Side-chain changes in an antibody Fv modelled against a glutaredoxin domain-containing protein

The site posed a problem of mixed chemistry. Its loops and helices set hydroxyl, amide and charged groups among proline, aliphatic and aromatic side chains, so a binder had to cover nonpolar surface without leaving buried polar groups unpaired. No experimental measurements underlie this account; the structures and binding outcomes are all computed predictions.

Target sequence: MKVEMYTLSTCPWCNKTKEFFKEKNIDFNYIDYDLADDEEKKRIIADMRQSAGQTSFPFVKIDDEVVVGYDIDKYEELIAKAS

Starting Fv: VH: EVKLEESGGGLVQPGGSMKLSCAASGFDISLYAMDWVRQSPEKGLEWVAEIMDKGYGYAIHYAESVKGRFTVSRDDSKSSVYLQMNSLRAEDTGIYYCSGNDGYYWGQGTLVTVSA VL: QVVLTQSPGIMSASPGEKVTITCSASSSVSYMYWFQQKPGTSPKLWIYSTSNLASGVPARFRGSGSGTSYSLTISRMEAEDAATYYCQQFDDNTWTFGGGTKLEIK

Predicted complex (target, then binder):
């Protein structure tokens, strides 16, 4: 199972999302949008719009599925599917 | 360059009303929760209100001390956040800051003085 | 509602001295944030998510802690570090600040 996310470095919902995956012992990668350079920022926004039509954080990809925002129930649903 | 600029502060009598504005430039506020934080010598920094971004349905939260008296709003097309303050009290006196990205961005503040 | 208590309220340190400022939470919190404020200016994010230095923050600063006990440490005090430091945490829907620690240079 591959978990990747776009986050903001100081966002509390982003931190809660990271903590959720840590508590489940699920490895994840993330990019802090607010710390990225201009080209990376453009790429991230384009990806968010193309894949979900939204630019809100946290932006979570679990395999090929996208969850926009902090949504524990949706994360658990997708984790159960991947298992 | 990133800038948040608060305006609309001044002197007001107890029971009065005042509207604060926060204008953003150099970043896209539509991506962030936006907050109002105030500061006084007696209480230090005190969070006042938050309006979330579109992904959270623009959900609004207030500190208990201002609930029912203050209204936060945003207009992402104008890159602006507002705080309507009604039924003002002496204890509402302070410097009011606009903050974005959960404290990553701050304006310089606008002074609100509630005094008879 | 979590209450954050900072200690000490005010302190002085000589150049080169190690400084430790503490922030105690009334119940367990997952992350602590620290802000620096100098007179006449707005707060600046200094340390985020407990231990990460904000952009431009000197490497002599360190954040640490977990649960109910958090600290900001300066390994070697410099004159420019004189400021008020606030700890802050996020509840589900609110922000909570500590009362601040005023750090003065001797």
């Amino acid at each position: 199972m591959k978990v990747e996310m776009y986050t903001l470095s100081t966002c509390p919902w982003c931190n809660k999302t990271k903590e959720f995956f840590k508590e489940k012992n699920i490895d994840f990668n993330y990019i802090d949008y607010d710390l990225a350079d201009d080209e990376e920022k453009k790429r991230i926004i384009a990806d968010m719009r193309q894949s979900a039509g939204q630019t809100s954080f946290p932006f979570v990809k679990i395999d090929d599925e996208v969850v926009v925002g902090y949504d524990i129930d949706k994360y658990e649903e997708l984790i159960a599917k991947a298992s | 360059e990133v800038k948040l600029e608060e305006s609309g502060g001044g002197l007001v009598q107890p029971g009065g009303s005042m509207k604060l504005s926060c204008a953003a430039s150099g970043f896209d506020i539509s991506l962030y929760a936006m907050d109002w934080v105030r500061q006084s010598p007696e209480k230090g920094l005190e969070w006042v209100a938050e309006i979330m971004d579109k992904g959270y349905g623009y959900a609004i939260h207030y500190a208990e001390s201002v609930k029912g008296r203050f209204t936060v709003s945003r207009d992402d097309s104008k890159s602006s956040v507002y705080l309507q303050m009604n039924s003002l009290r002496a204890e509402d006196t302070g410097i009011y800051y606009c903050s974005g990205n959960d404290g990553y961005y701050w304006g310089q503040g606008t002074l609100v003085t509630v005094s008879a | 509602q979590v209450v954050l208590t900072q200690s000490p309220g005010i302190m002085s340190a000589s150049p080169g001295e190690k400084v430790t400022i503490t922030c105690s939470a009334s119940s367990s919190v997952s992350y602590m944030y620290w802000f620096q404020q100098k007179p006449g200016t707005s707060p600046k994010l200094w340390i985020y998510s407990t231990s990460n230095l904000a952009s431009g923050v000197p490497a002599r600063f360190r954040g640490s802690g977990s649960g109910t006990s958090y600290s900001l440490t300066i390994s070697r005090m410099e004159a420019e570090d004189a400021a008020t430091y606030y700890c802050q945490q996020f509840d589900d829907n609110t922000w909570t600040f500590g009362g601040g620690t005023k750090l003065e240079i001797k």

The prefixes H: and L: mark the binder's heavy and light chains, and unprefixed residues belong to the target. Numbering is sequential along each chain rather than following an antibody scheme. The starting design, which could not be placed reliably on the target, was the first running best.

1. H:N101Q lengthened an amide side chain in CDR-H3, whose original contacts could not be assigned. The variant was predicted to bind far better and became the running best. H:Q101 hydrogen-bonded to T10 through both backbone and side chain, and also packed against and hydrogen-bonded to D34. The extra methylene probably let the amide bridge these polar residues.

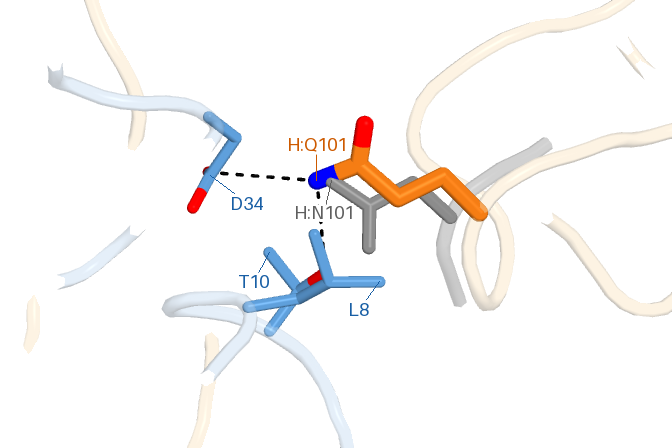
H:N101Q near L8, T10 and D34, with the old side chain gray, the new one orange and target residues blue. These views use one predicted model apiece and draw its polar contacts as dashes; the text follows the consensus of the predictions, so the two can differ.

2. H:G55S replaced a CDR-H2 glycine whose backbone hydrogen-bonded to S56. Predicted binding worsened sharply, and the change was dropped. No dependable pose remained. The loop may have needed a backbone conformation, or a closeness of approach, that glycine allows and serine does not.

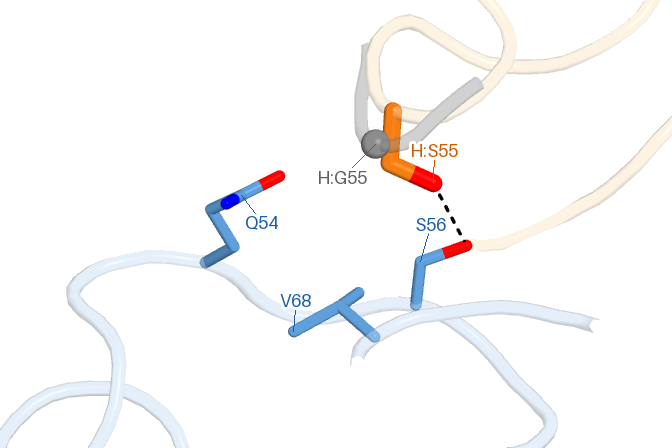
H:G55S near Q54, S56 and V68.

3. H:L31F and H:D102E were made together. The CDR-H1 leucine had rested against Y33, I45 and T55, while the CDR-H3 aspartate had hydrogen-bonded to T10 and contacted T10 and P12. Modelled binding was far weaker than that of the running best, and neither change was kept. The complex was no longer well defined; either larger side chain could have crowded its site.

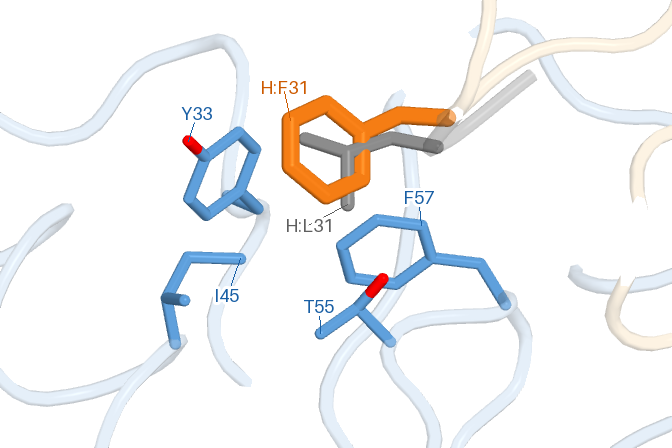
H:L31F near Y33, I45, T55 and F57.

4. H:D102I replaced the same aspartate beside T10 and P12, and L:N93I replaced a CDR-L3 asparagine that grazed W13. After these changes, expected affinity was much lower, and both were discarded. No reliable pose emerged. Isoleucine could not preserve the aspartate's side-chain hydrogen bonding, although the effects of the two changes were not separated.

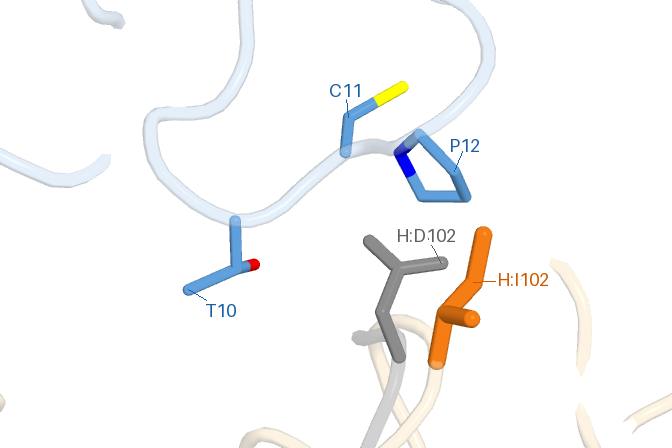
H:D102I, overlaid on the earlier design's pose, near T10, C11 and P12.

5. H:Q101P removed the glutamine linking T10 and D34, while L:N93G removed the side chain at the edge of W13. This variant was predicted to bind far worse and was set aside. Its placement became uncertain. Proline lacks both a side-chain amide and a backbone NH and restricts loop shape, making it a plausible but unproven cause.

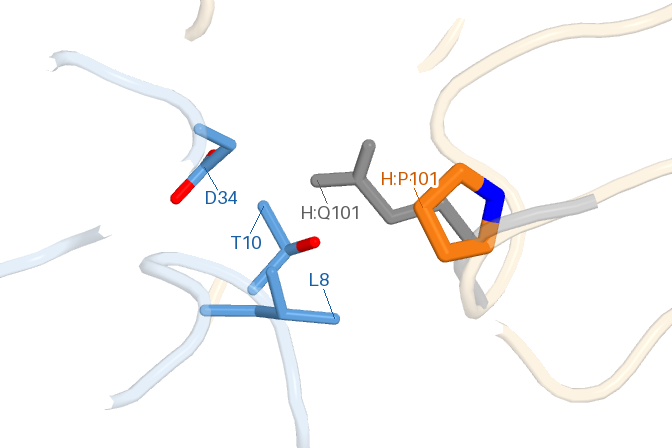
H:Q101P near L8, T10 and D34.

6. H:Y32D replaced a CDR-H1 tyrosine lying against L8. L:Y31Q replaced a CDR-L1 tyrosine that contacted N15 and hydrogen-bonded to E19. Computed binding worsened, so the running best stood. L:Q31 reached P12 and hydrogen-bonded to its backbone, but H:D32 scarcely met L8, and H:Q101 and H:D102 lost hydrogen bonds to T10. Trading an aromatic ring for a charge beside leucine may have loosened the heavy chain's fit.

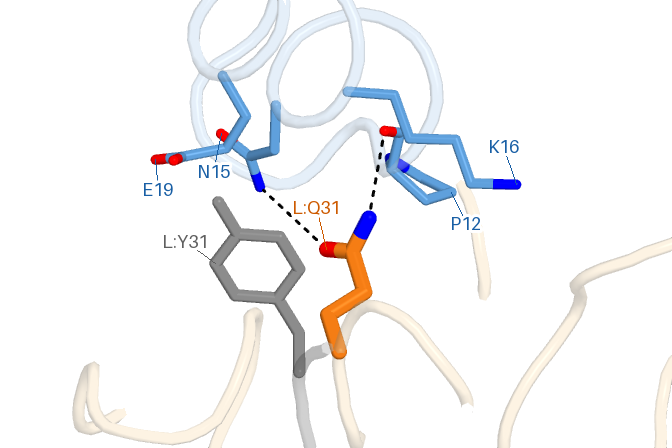
L:Y31Q near P12, N15, K16 and E19.

7. H:Y104L in CDR-H3 and L:F90S in CDR-L3 removed rings that had brushed T10 and packed against P12, respectively. Predicted binding was stronger than that of the running best, and both changes were carried forward. H:L104 made no persistent contact and L:S90 only skimmed P12, but L:Y31 and L:Y33 now met that proline, and L:D91 formed a salt bridge with K16. Reduced bulk may have let the interface resettle, despite the loss of some hydrogen bonds.

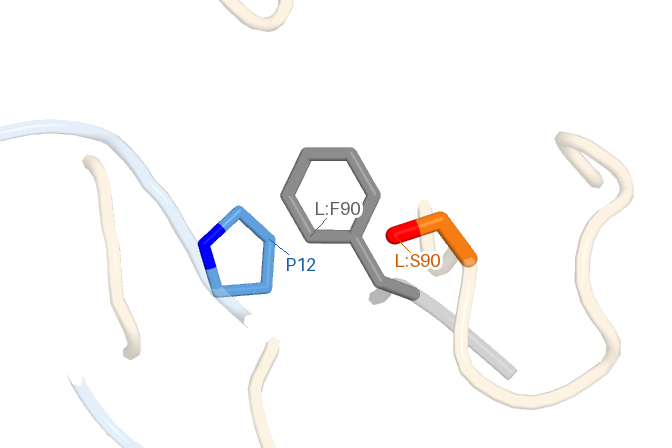
L:F90S near P12.

8. H:S30W enlarged a CDR-H1 serine at the margin of T55, and L:Y31Q replaced the tyrosine now contacting P12 and N15. Afterwards, modelled affinity was higher, and the variant became the running best. H:W30 covered I45 and T55, while L:Q31 retained the tyrosine's packing partners and hydrogen-bonded to N15 and the P12 backbone. Either gain could have contributed. The contrast with trial 6 cast suspicion on H:Y32D, although the backgrounds differed.

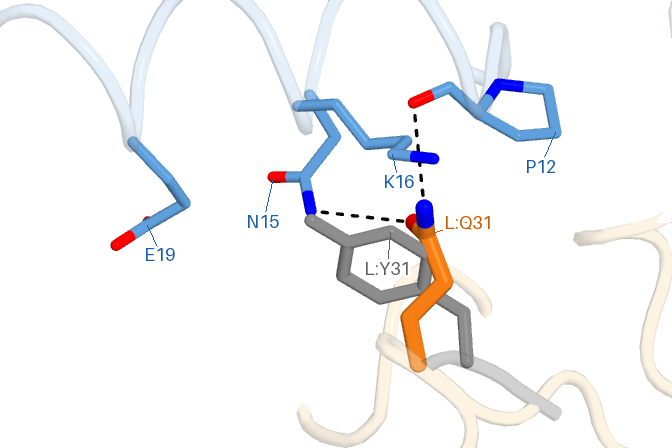
L:Y31Q near P12, N15, K16 and E19.

9. H:D102E alone extended the aspartate, which contacted T10 and P12 and hydrogen-bonded to T10 and the C11 backbone. The variant was predicted to bind worse and was not retained. Glutamate kept only the P12 contact. With charge unchanged, the longer chain probably carried the carboxylate out of hydrogen-bonding position.

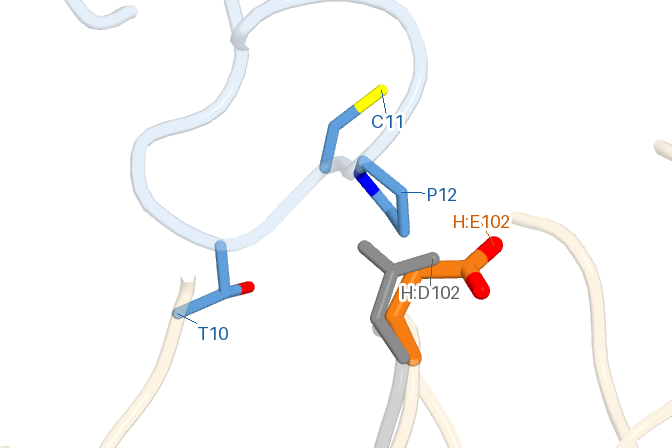
H:D102E near T10, C11 and P12.

10. L:Y48S shortened a framework tyrosine resting on S9 and T10, and L:D91E lengthened an aspartate that now only grazed W13 and K16. Computed binding held about level, and the running best was unchanged. L:E91 formed a salt bridge with K16 and L:N93 hydrogen-bonded to W13, but L:S48 hardly reached S9 and L:L45 left T10. The gains and losses may have cancelled.

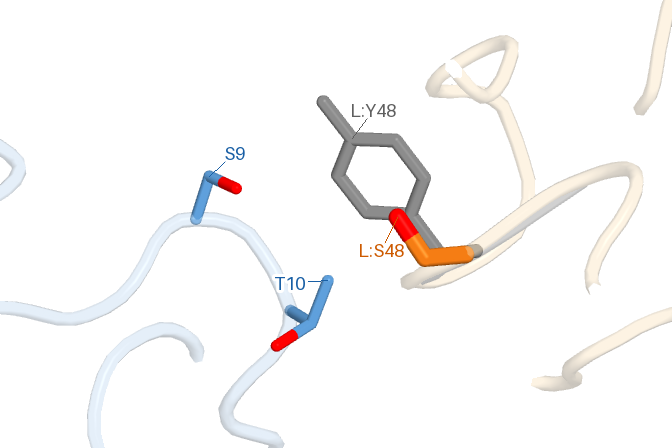
L:Y48S near S9 and T10.

11. H:L31R replaced the leucine nestled among Y33, I45, T55 and F57. Expected binding was far weaker than that of the running best, and leucine was retained. Arginine contacted only Y33, while H:W30 lost I45, H:Q101 lost its packing on D34, and H:G55 lost a backbone hydrogen bond to Q54. This largely nonpolar patch apparently accommodated a long, charged side chain poorly.

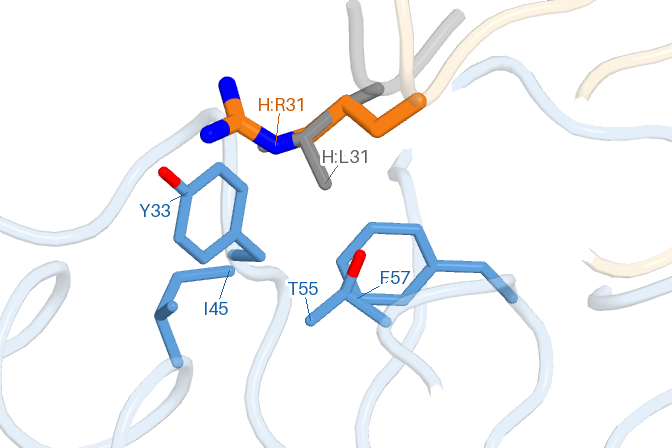
H:L31R near Y33, I45, T55 and F57.

12. H:Y56T replaced a CDR-H2 tyrosine that contacted S56 and G69 and hydrogen-bonded to the F57 backbone. H:D102F replaced the aspartate bonded to T10 and C11. After these changes, predicted affinity was higher, and both were adopted. H:T56 retained only slight contact with S56 and H:W30 slipped off I45, but H:F102 spread across T10, C11, P12 and W13. Broad aromatic packing may have outweighed the lost hydrogen bonds, though neither change was tested alone.

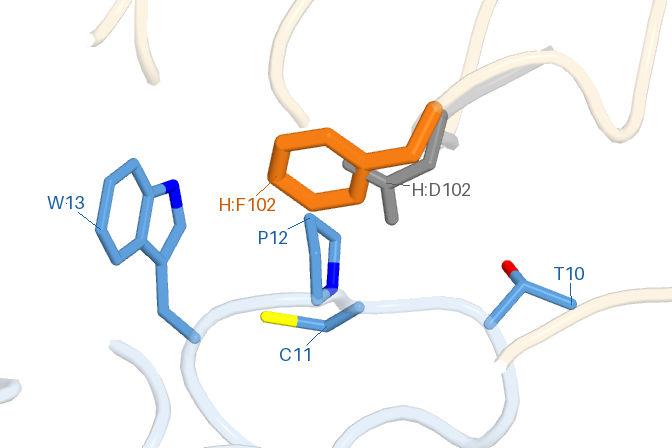
H:D102F near T10, C11, P12 and W13.

13. H:F102L exchanged the ring spanning T10 to W13 for a branched aliphatic group. The variant was predicted to bind far worse and was rejected. It had no well-defined pose. Hydrophobicity alone seemed insufficient, since leucine offered neither phenylalanine's flat face nor aspartate's hydrogen bonds.

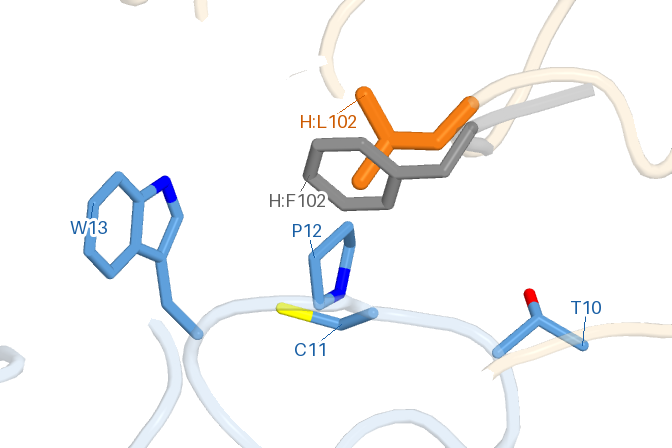
H:F102L near T10, C11, P12 and W13.

14. H:Q101S shortened the glutamine bridging T10 and D34, and L:Q31Y replaced the glutamine bonded to P12 and N15. Modelled binding worsened greatly, and both glutamines stayed. H:S101 kept only the backbone hydrogen bond to T10, while L:Y31 contacted N15 and bonded to its backbone but lost P12. Serine was probably too short to reach D34, although either change could have contributed to the decline.

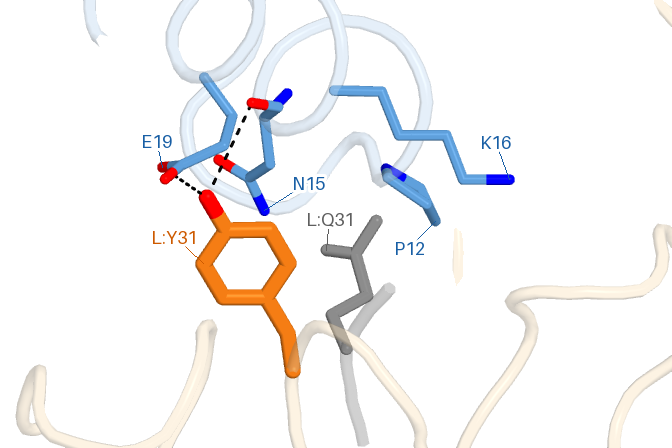
L:Q31Y near P12, N15, K16 and E19.

15. H:F102N replaced the ring covering T10 to W13, and L:Q31V replaced the amide engaging P12 and N15. Predicted binding was far weaker than that of the running best, so neither was kept. H:N102 contacted only P12, and L:V31 scarcely reached N15. The likely cost was the combined loss of aromatic packing and hydrogen bonding around P12.

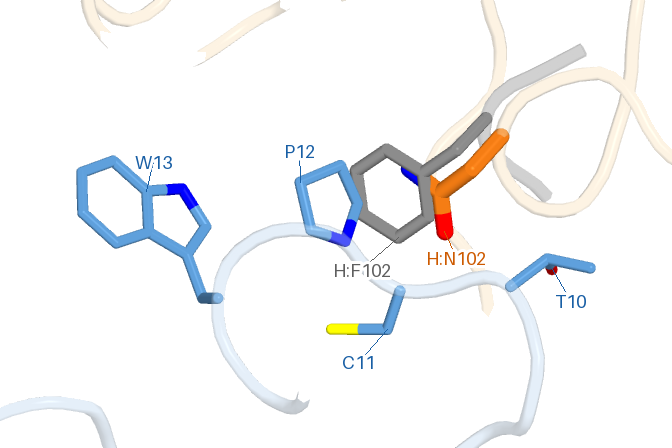
H:F102N near T10, C11, P12 and W13.

16. H:F102D returned aspartate to the position spanning T10 to W13, and L:D91K reversed a charge at the fringe of W13 and K16. Afterwards, computed affinity was lower, and both changes were dropped. H:D102 contacted T10 and P12 and hydrogen-bonded to the C11 backbone but missed W13, while L:K91 found no lasting partner. Reduced packing, repulsion from K16, or both could have been responsible.

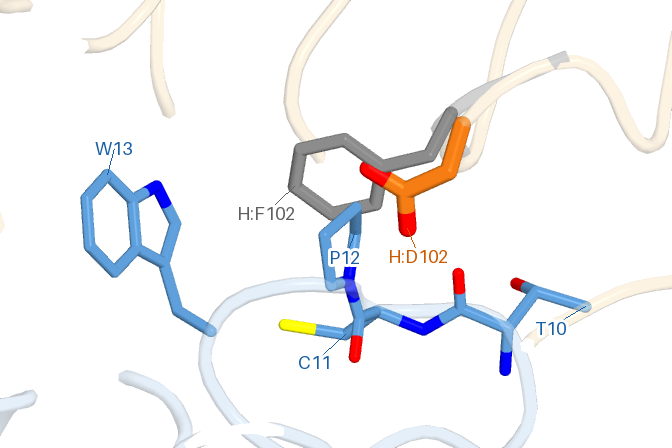
H:F102D near T10, C11, P12 and W13.

The best design overall came from trial 12 and carried H:S30W, H:Y56T, H:N101Q, H:D102F, H:Y104L, L:Y31Q and L:F90S. It had a confidently modelled interface and was predicted to bind far better than the start.

Final Fv: VH: EVKLEESGGGLVQPGGSMKLSCAASGFDIWLYAMDWVRQSPEKGLEWVAEIMDKGTGYAIHYAESVKGRFTVSRDDSKSSVYLQMNSLRAEDTGIYYCSGQFGLYWGQGTLVTVSA VL: QVVLTQSPGIMSASPGEKVTITCSASSSVSQMYWFQQKPGTSPKLWIYSTSNLASGVPARFRGSGSGTSYSLTISRMEAEDAATYYCQQSDDNTWTFGGGTKLEIK

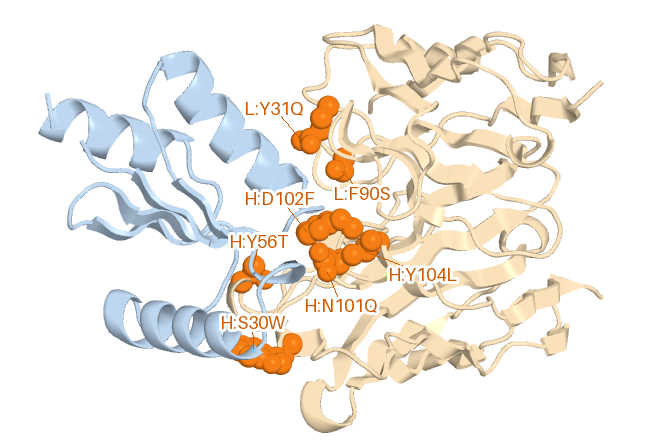
The final complex, with the target pale blue, the binder pale orange and side chains differing from the start as orange spheres.

The predictions favored an interface centred on T10 to W13, with glutamine at H:101 bridging T10 and D34 and phenylalanine at H:102 covering the segment. They also favored leucine at H:31 against Y33 and I45, and glycine at H:55. With less certainty, because changes were paired, they supported glutamine at L:31 for P12 and N15, tyrosine at H:32 against L8, tryptophan at H:30 against T55, and reduced bulk at H:104 and L:90. The clearest choices to avoid were serine at H:55, arginine at H:31, and leucine or glutamate at H:102. Proline or serine at H:101, and isoleucine or asparagine at H:102, appeared only in paired variants predicted to bind far worse.